# Side-chain swaps in a nanobody against an FHA domain-containing protein

The target was an FHA domain-containing protein from Comamonas odontotermitis.

Target sequence: MLPELLVKDANAQLLHSLIVKDGLFSVGREPGCAIVLSSPDISRRHAAFTHSSHFGVLAVEDHGSKNGIFVNGLQMRRSVLYTGDVVRVGNYLIHVRTGSSGPPGMDSVAARREGRAGDVTL

Starting nanobody, numbered sequentially along the chain: QVQLVESGGGLVQAGGSLRLSCAASGSVSSIMLMGWYRQAPGKERELVAAIIVTIDLTYYADSVKGRFTISRDNAKNTVYLQMNSLKPEDTAVYYCAAQLLNSTDAYWGQGTQVTVSS

The two are predicted to dock like this:
């Protein structure tokens, strides 16, 4: 099952949802982003999601944005994401409704977030 | 197309160390993730460690955290698995895997045996 993201505004109103295929998907104010957020506190190329079904991972990275990204309320440069996680970008909330699944016939490694802002998993 | 070649497996005593290498060739600029799986006899293949190449984010199974380290040499398109404090339970065939950007295709190496004796 592919991950699903729910994009909500500051009033918790759903703006749209995305099924996340394998690859890299940008978030930002720039019209060419996969997720376009039209607020002045959003950088043009603010962040990106990466998804791999084979490795069972969904991740987000801050791409040098002015205001950063926040995973479950904590500022992060990058983080692995799980079902139920919430990524804040400016005044928008991106909910991970469904996280990534591992390949068929193999146990997925359910990575847990191991770090604080600026940390990588270890 | 991508080809993966593992090396560095062998026999080692418990508490010892090994370093596995996985050299990638072919369309390597398309690689999004590389990582290591292992399969012990009678068990299903399990992910051990991975690196998201585009953002240099590492990711480990709980059973190997603190003992194994995945790293990458971009100049040689090679991924390493440093395995320290080895246990008999780490005995398995270790496979390198890669997934390409914007693809569901995955590539696998031939496997390299790691045997940890008591």
């Amino acid at each position: 099952m592919l991950p699903e993201l729910l994009v909500k505004d500051a009033n918790a109103q759903l703006l749209h949802s995305l099924i996340v295929k394998d690859g890299l998907f940008s978030v930002g104010r720039e019209p060419g982003c996969a997720i376009v957020l039209s607020s002045p506190d959003i950088s043009r190329r603010h962040a990106a999601f990466t998804h791999s079904s084979h490795f069972g991972v969904l991740a987000v990275e801050d791409h040098g944005s002015k205001n950063g990204i926040f995973v479950n309320g904590l500022q992060m440069r990058r983080s692995v994401l799980y079902t139920g996680d919430v990524v804040r970008v400016g005044n928008y909330l991106i909910h991970v409704r469904t996280g990534s699944s591992g390949p068929p016939g193999m146990d997925s490694v359910a990575a847990r977030r191991e770090g604080r802002a600026g940390d990588v998993t270890l | 197309q991508v080809q993966l070649v593992e090396s560095g497996g062998g026999l080692v005593q418990a508490g010892g160390s090994l370093r596995l290498s996985c050299a990638a060739s072919g369309s390597v600029s398309s690689i999004m993730l590389m990582g290591w799986y292992r399969q012990a006899p009678g068990k299903e293949r399990e992910l051990v460690a991975a690196i998201i190449v585009t953002i240099d984010l590492t990711y480990y199974a709980d059973s190997v955290k603190g003992r194994f380290t995945i790293s990458r040499d971009n100049a040689k398109n090679t991924v390493y698995l440093q395995m320290n404090s080895l246990k008999p339970e780490d005995t398995a065939v270790y496979y390198c895997a890669a997934q390409l950007l914007n693809s569901t295709d995955a590539y696998w190496g031939q496997g390299t045996q790691v045997t940890v004796s008591s």

All structures and effects on binding described here were inferred by computation, and none was measured.

## Step 1: Y59F

My reading of Y59F, in CDR2, was a large predicted gain in affinity over the starting design. Tyr59 had only grazed the target's Phe55, Gly56, Val80 and Tyr82, whereas phenylalanine settled against target Val57. The nanobody shifted, and its Leu101 left target Gly23. Removing the hydroxyl probably suited the ring to this largely nonpolar patch. The variant became the running best.

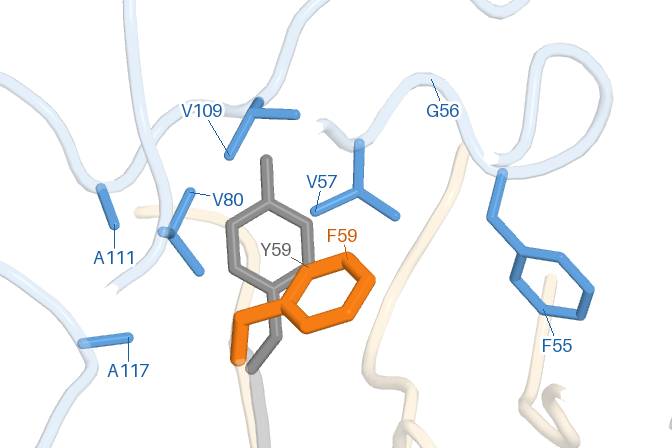
The Y59F swap, with the old side chain in gray, the new one in orange and target residues, including Phe55, Val57 and Val80, in blue. Here and below, any dashes link polar atoms that lie close in one sampled model; some don't hold up in repeat predictions, and the text doesn't count them.

## Step 2: I55F

When I55F was introduced into the running best, predicted binding was essentially unchanged. In CDR2, Ile55 had rested on target Glu61 and made a backbone hydrogen bond to target Arg78. Phenylalanine kept both and also reached the target's Leu24, Ala48, Phe49, Thr50, Ala59 and Val60, while binder Ile52 replaced binder Met32 against target Thr50. The broader contact brought no evident benefit, and the swap was set aside.

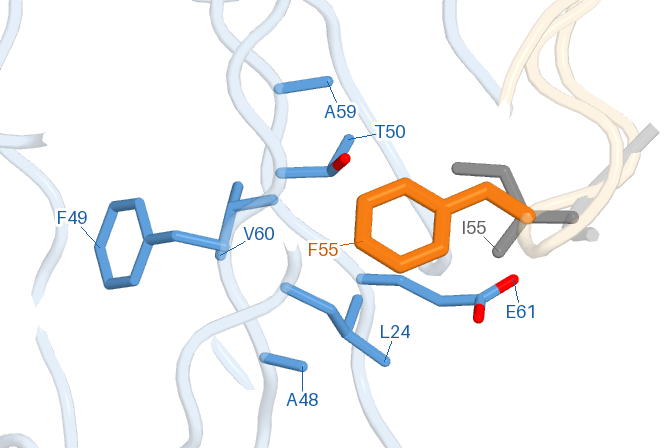
I55F beside target Leu24, Ala48 to Thr50 and Ala59 to Glu61.

## Step 3: Q99T

The modelled grip of the Q99T variant on the target loosened. Gln99, in CDR3, had formed hydrogen bonds to the target's Asp22 and Ser52 and lain against its Ser52 and Phe55. Threonine touched target His54 and Phe55 but made neither bond, probably because its hydroxyl could not reach as far as the glutamine amide. Gln99 was retained.

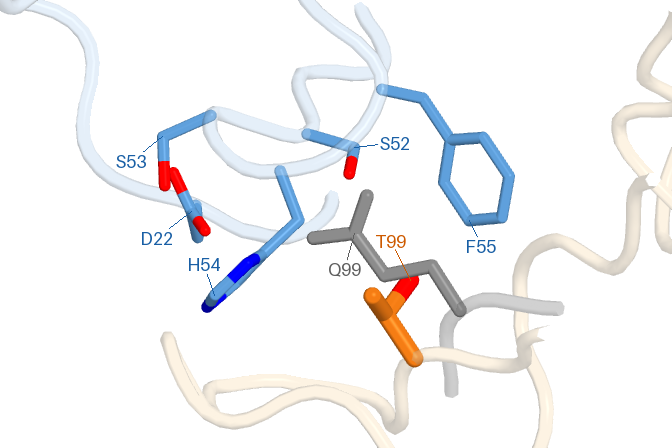
Q99T with target Asp22 and Ser52 to Phe55.

## Step 4: L57S

I read L57S as a large loss in predicted affinity. Leu57, in CDR2, had nestled against the target's Arg78, Ser79, Ala117 and Gly118. The serine variant could not be placed reliably on the target, so its contacts were unknown. A small polar side chain plausibly failed to cover the surface that leucine had buried, and the swap was dropped.

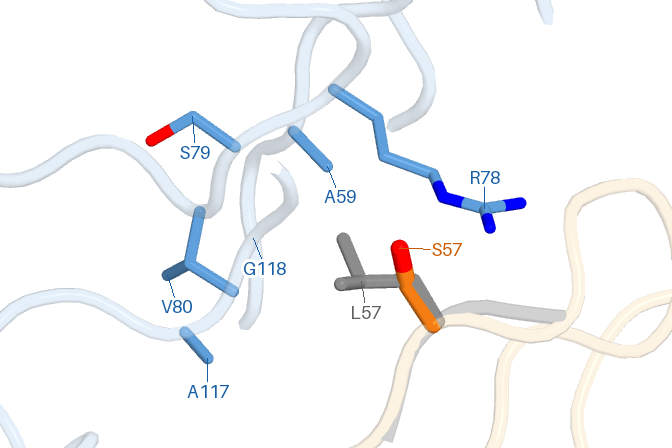
L57S, laid onto the earlier design's pose, near target Arg78, Ser79, Val80, Ala117 and Gly118.

## Step 5: L33S

Introducing L33S into the running best greatly weakened computed binding. Leu33, in CDR1, had bridged target Ser52 and Phe55, but serine reached only the latter. The nanobody moved, separating its Gln99 from target Phe55 and its Thr104 from target Asp22. Binder Met32 now met target His51, and binder Tyr37 and Tyr60 gained hydrogen bonds to target His54 and Ala110, respectively. These apparently could not make up for leucine's nonpolar bulk, and Leu33 stayed.

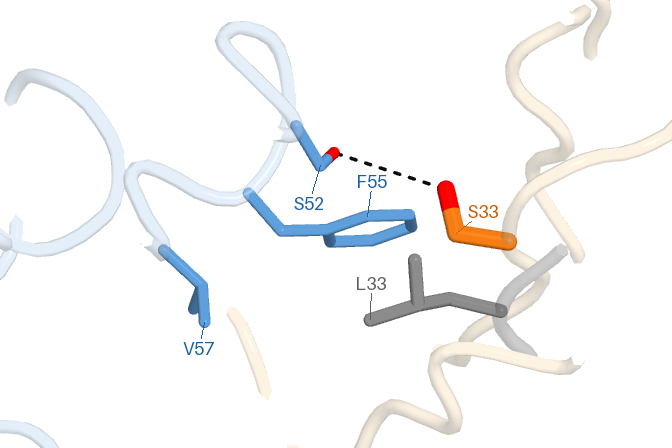
L33S beside target Ser52, Phe55 and Val57.

## Step 6: M32T

The M32T variant was predicted to hold the target far more loosely. Met32, in CDR1, had stretched across the target's Gly23, Thr50 and Ser52, whereas threonine found no lasting partner. The pose changed, and binder Thr104 again left target Asp22. A short, branched side chain seemed unable to supply methionine's reach, so the running best stood.

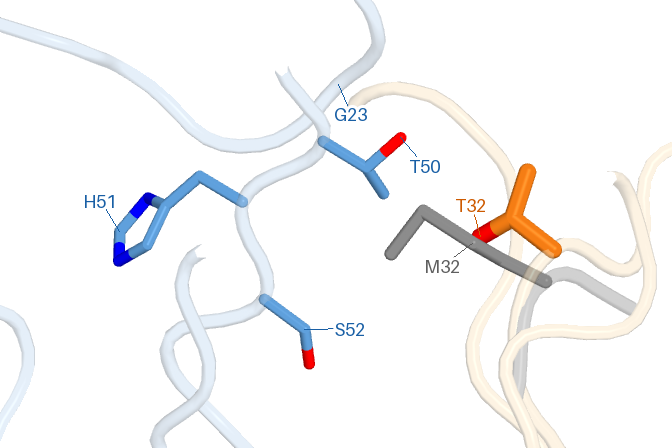
M32T with target Gly23, Thr50, His51 and Ser52.

## Step 7: I55F and T58P

My reading of I55F with T58P was a predicted gain in affinity. As in step 2, the new ring spread over the target's strands at Leu24, Ala48 to Thr50 and Ala59 to Glu61. The backbone bond to target Arg78 persisted, and binder Ile52 took over target Thr50 from binder Met32. Position 58, also in CDR2, only brushed target Ala117 as either threonine or proline.

Since I55F alone had made little difference, proline appeared to matter, perhaps by stiffening the backbone near the ring. It was never tried alone, so whether it needed the phenylalanine remained open. Both swaps entered the running best.

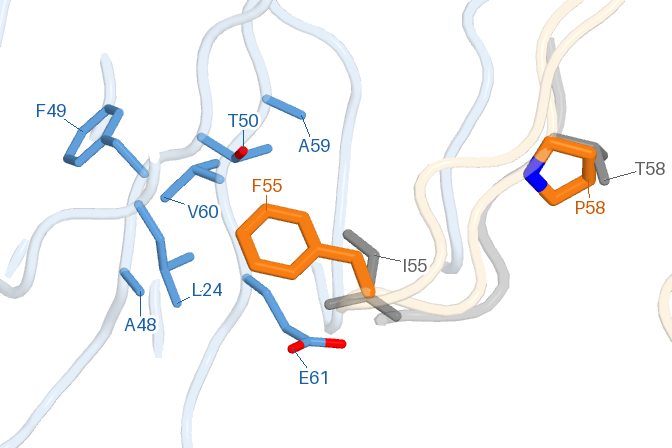
I55F and T58P, with target Leu24, Ala48 to Thr50 and Ala59 to Glu61.

## Step 8: G35R and D56Y

When G35R and D56Y were introduced together, predicted binding was greatly weakened. Gly35, in CDR1, had scarcely met target Phe55, and Asp56, in CDR2, had only skirted target Arg78. The variant yielded no dependable pose. Arginine may have crowded a space suited to glycine, or the loss of a negative charge near target Arg78 may have hurt, but the effects could not be separated. Neither swap was kept.

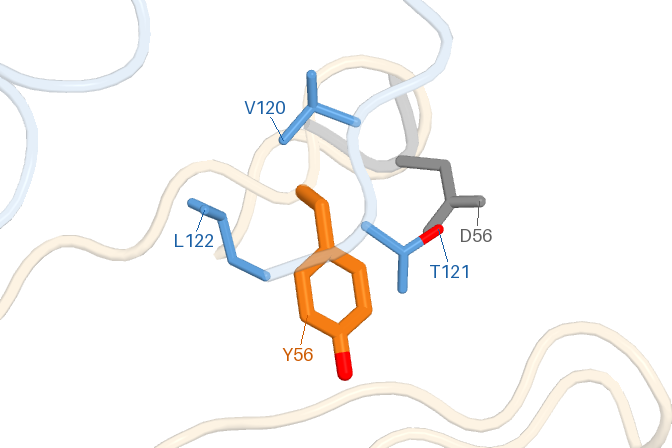
D56Y with target Val120, Thr121 and Leu122.

## Step 9: T54V

The computed grip of the T54V variant tightened. Both threonine and valine at this CDR2 position lay at the very edge of contact with the target's Leu24, Thr50 and Glu61, so the contacts did not explain the gain. Valine has nearly the same shape, with a methyl in place of the hydroxyl, and may have been easier to shield from water. The swap was carried forward.

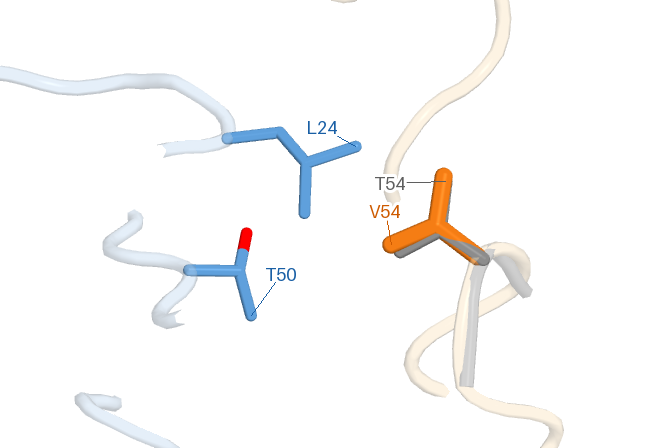
T54V near target Leu24 and Thr50.

## Step 10: L33P

I read L33P as a large predicted loss in affinity. Like serine before it, proline kept the contact with target Phe55 but lost the one leucine had made with target Ser52. Proline may also have strained the backbone, although the shared result suggested that both side chains were simply too short. The swap was discarded.

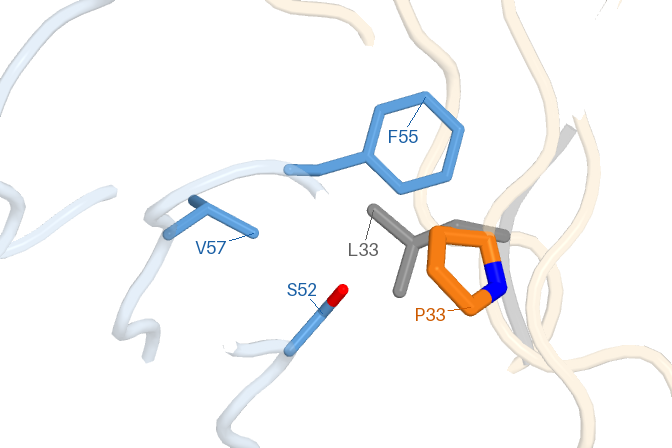
L33P beside target Ser52, Phe55 and Val57.

## Step 11: L57Y

With L57Y in the running best, modelled binding was much weaker. Tyrosine kept leucine's contacts with the target's Arg78 and Gly118, added its Val80 and formed a hydrogen bond to the Gly118 backbone, but lost target Ser79 and Ala117. Taken with L57S, this suggested that the site preferred a medium-sized aliphatic side chain, whose fit a new hydrogen bond could not replace. Leu57 remained.

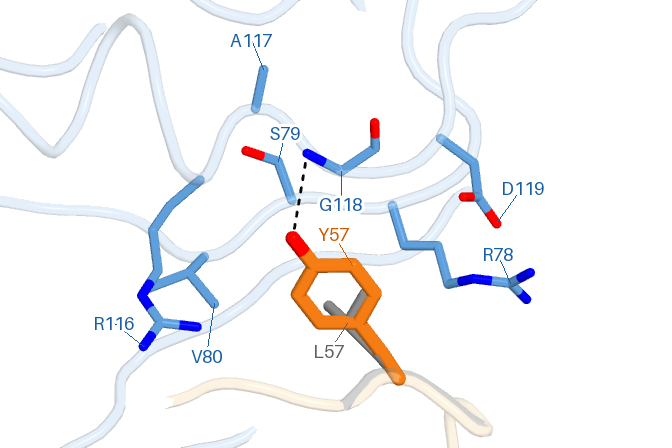
L57Y with target Arg78 to Val80 and Arg116 to Asp119.

## Step 12: T104Q

The predicted grip of the T104Q variant neither tightened nor loosened appreciably. Thr104, in CDR3, had leaned on target Asp22, while Gln104 instead made a backbone hydrogen bond to target His54. One interaction with the target's loops seemed to have been traded for another of similar worth, and the running best kept threonine.

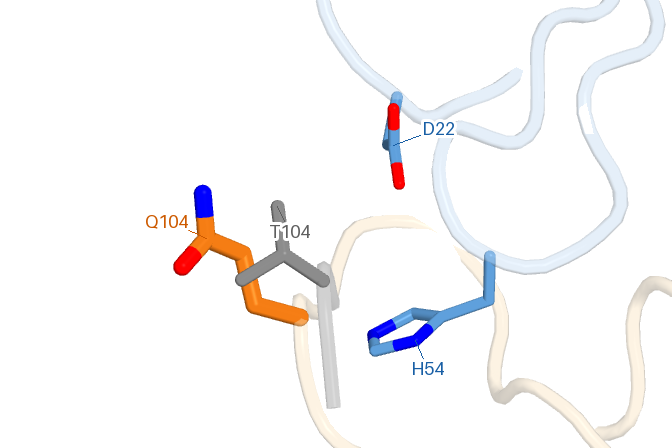
T104Q with target Asp22 and His54.

## Step 13: F55N

My reading of F55N was a loss in predicted affinity. Asparagine preserved the backbone bond to target Arg78, and both touched and hydrogen-bonded target Glu61, but gave up the rest of the strand surface that the ring had covered. Binder Met32 regained target Thr50, while binder Ile52 and Leu57 lost target Val57 and Gly118, respectively. Because isoleucine had earlier matched phenylalanine, nonpolar character may have mattered here more than breadth of contact. The binder kept Phe55.

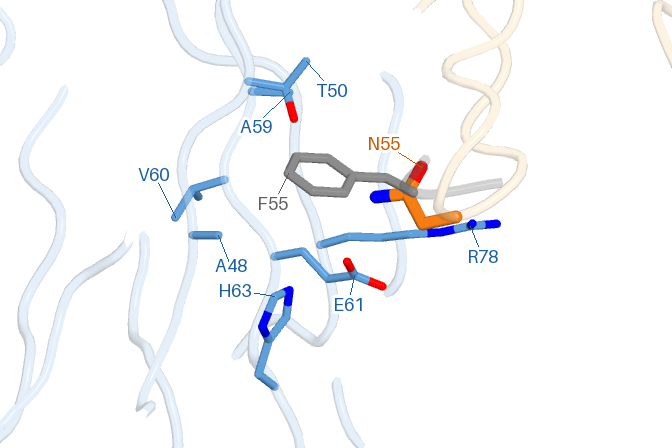
F55N among target residues including Ala48, Thr50, Glu61 and Arg78.

## Step 14: A97F

When A97F was introduced, binding was predicted to weaken sharply. Ala97, at the base of CDR3, had made only glancing contact with target His54 and Phe55. The new ring pressed on target Phe55, as binder Phe59 now did too, and binder Trp108 reached target Met106. However, binder Gln99 lost target Phe55, and binder Ile52 lost target Val57. The added bulk probably disturbed an already well-fitted site, and alanine was retained.

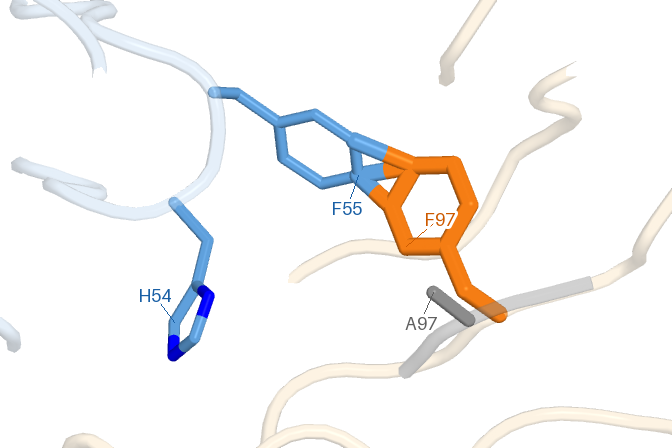
A97F beside target His54 and Phe55.

## Step 15: L33F

The L33F variant was expected to grip the target about as firmly as the running best. Phenylalanine maintained leucine's contacts with target Ser52 and Phe55 and added target Thr50, His51 and Val57. Alongside the serine and proline results, this implied that a hydrophobic side chain long enough to span the first two was sufficient. The swap was not adopted.

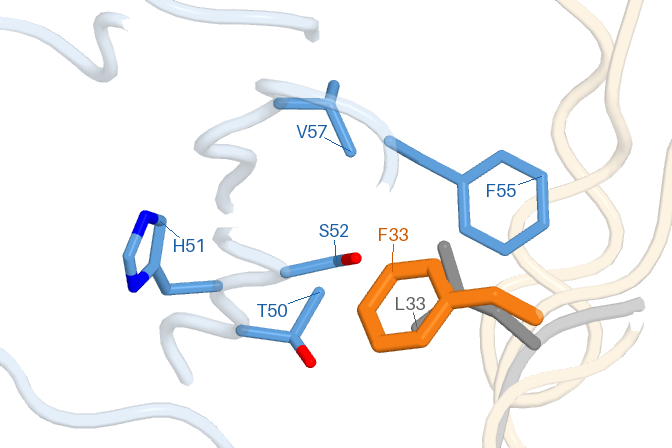
L33F with target Thr50 to Ser52, Phe55 and Val57.

## Step 16: G35F and T104K

I read G35F with T104K as a large loss in computed affinity. Binder Gly35 had lain at the fringe of target Phe55, and binder Thr104 against target Asp22, but no trustworthy pose emerged for the variant. Both pairs that enlarged position 35 had thus fared badly, hinting at a lack of room there, although neither isolated that swap. Both changes were left out.

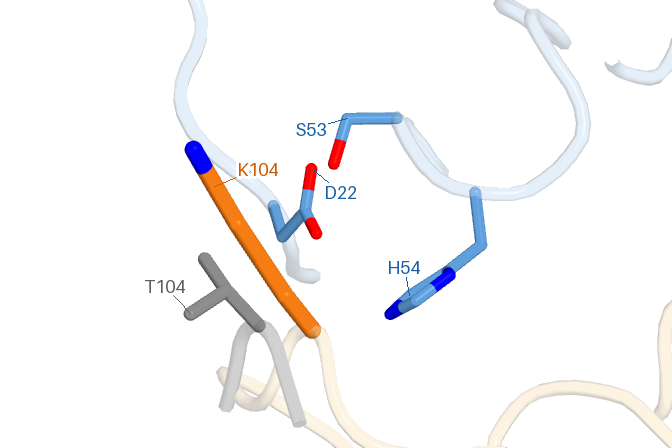
T104K with target Asp22, Ser53 and His54.

## The design carrying T54V, I55F, T58P and Y59F

The best design overall was the one reached in step 9, with four swaps, all in CDR2. It was predicted to bind far better than the starting nanobody, and its interface was modelled with confidence.

Final sequence: QVQLVESGGGLVQAGGSLRLSCAASGSVSSIMLMGWYRQAPGKERELVAAIIVVFDLPFYADSVKGRFTISRDNAKNTVYLQMNSLKPEDTAVYYCAAQLLNSTDAYWGQGTQVTVSS

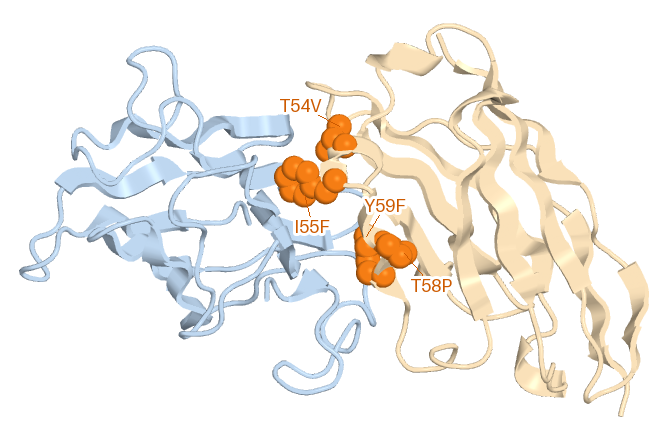
The whole final complex, with the target in pale blue, the binder in pale orange and the side chains that differ from the start as orange spheres.

## What the predictions favored

One part of the modelled interface centered on the target's His54 and Phe55 loop. The binder's Leu33, Tyr37, Leu47, Ala50 and Gln99 surrounded the phenylalanine, while its Tyr37, Ala106 and Trp108 met the histidine. In this region the predictions favored leucine or phenylalanine at binder position 33, methionine's reach at 32, and a glutamine at 99 able to hydrogen-bond to target Asp22 and Ser52. Position 104 accepted threonine or glutamine.

The other part lay mainly along the target's strands and favored a nonpolar CDR2: valine at 54, phenylalanine at 55 together with proline at 58, leucine at 57, and phenylalanine in place of tyrosine at 59.

The predictions disfavored shorter side chains at binder positions 32, 33 and 99, asparagine at 55, serine or tyrosine at 57, and added bulk at 97 and possibly 35. Extra contacts alone were a poor guide, since larger rings often brought no benefit or did harm, whereas two of the predicted gains came from removing a hydroxyl while nearly preserving the side chain's shape.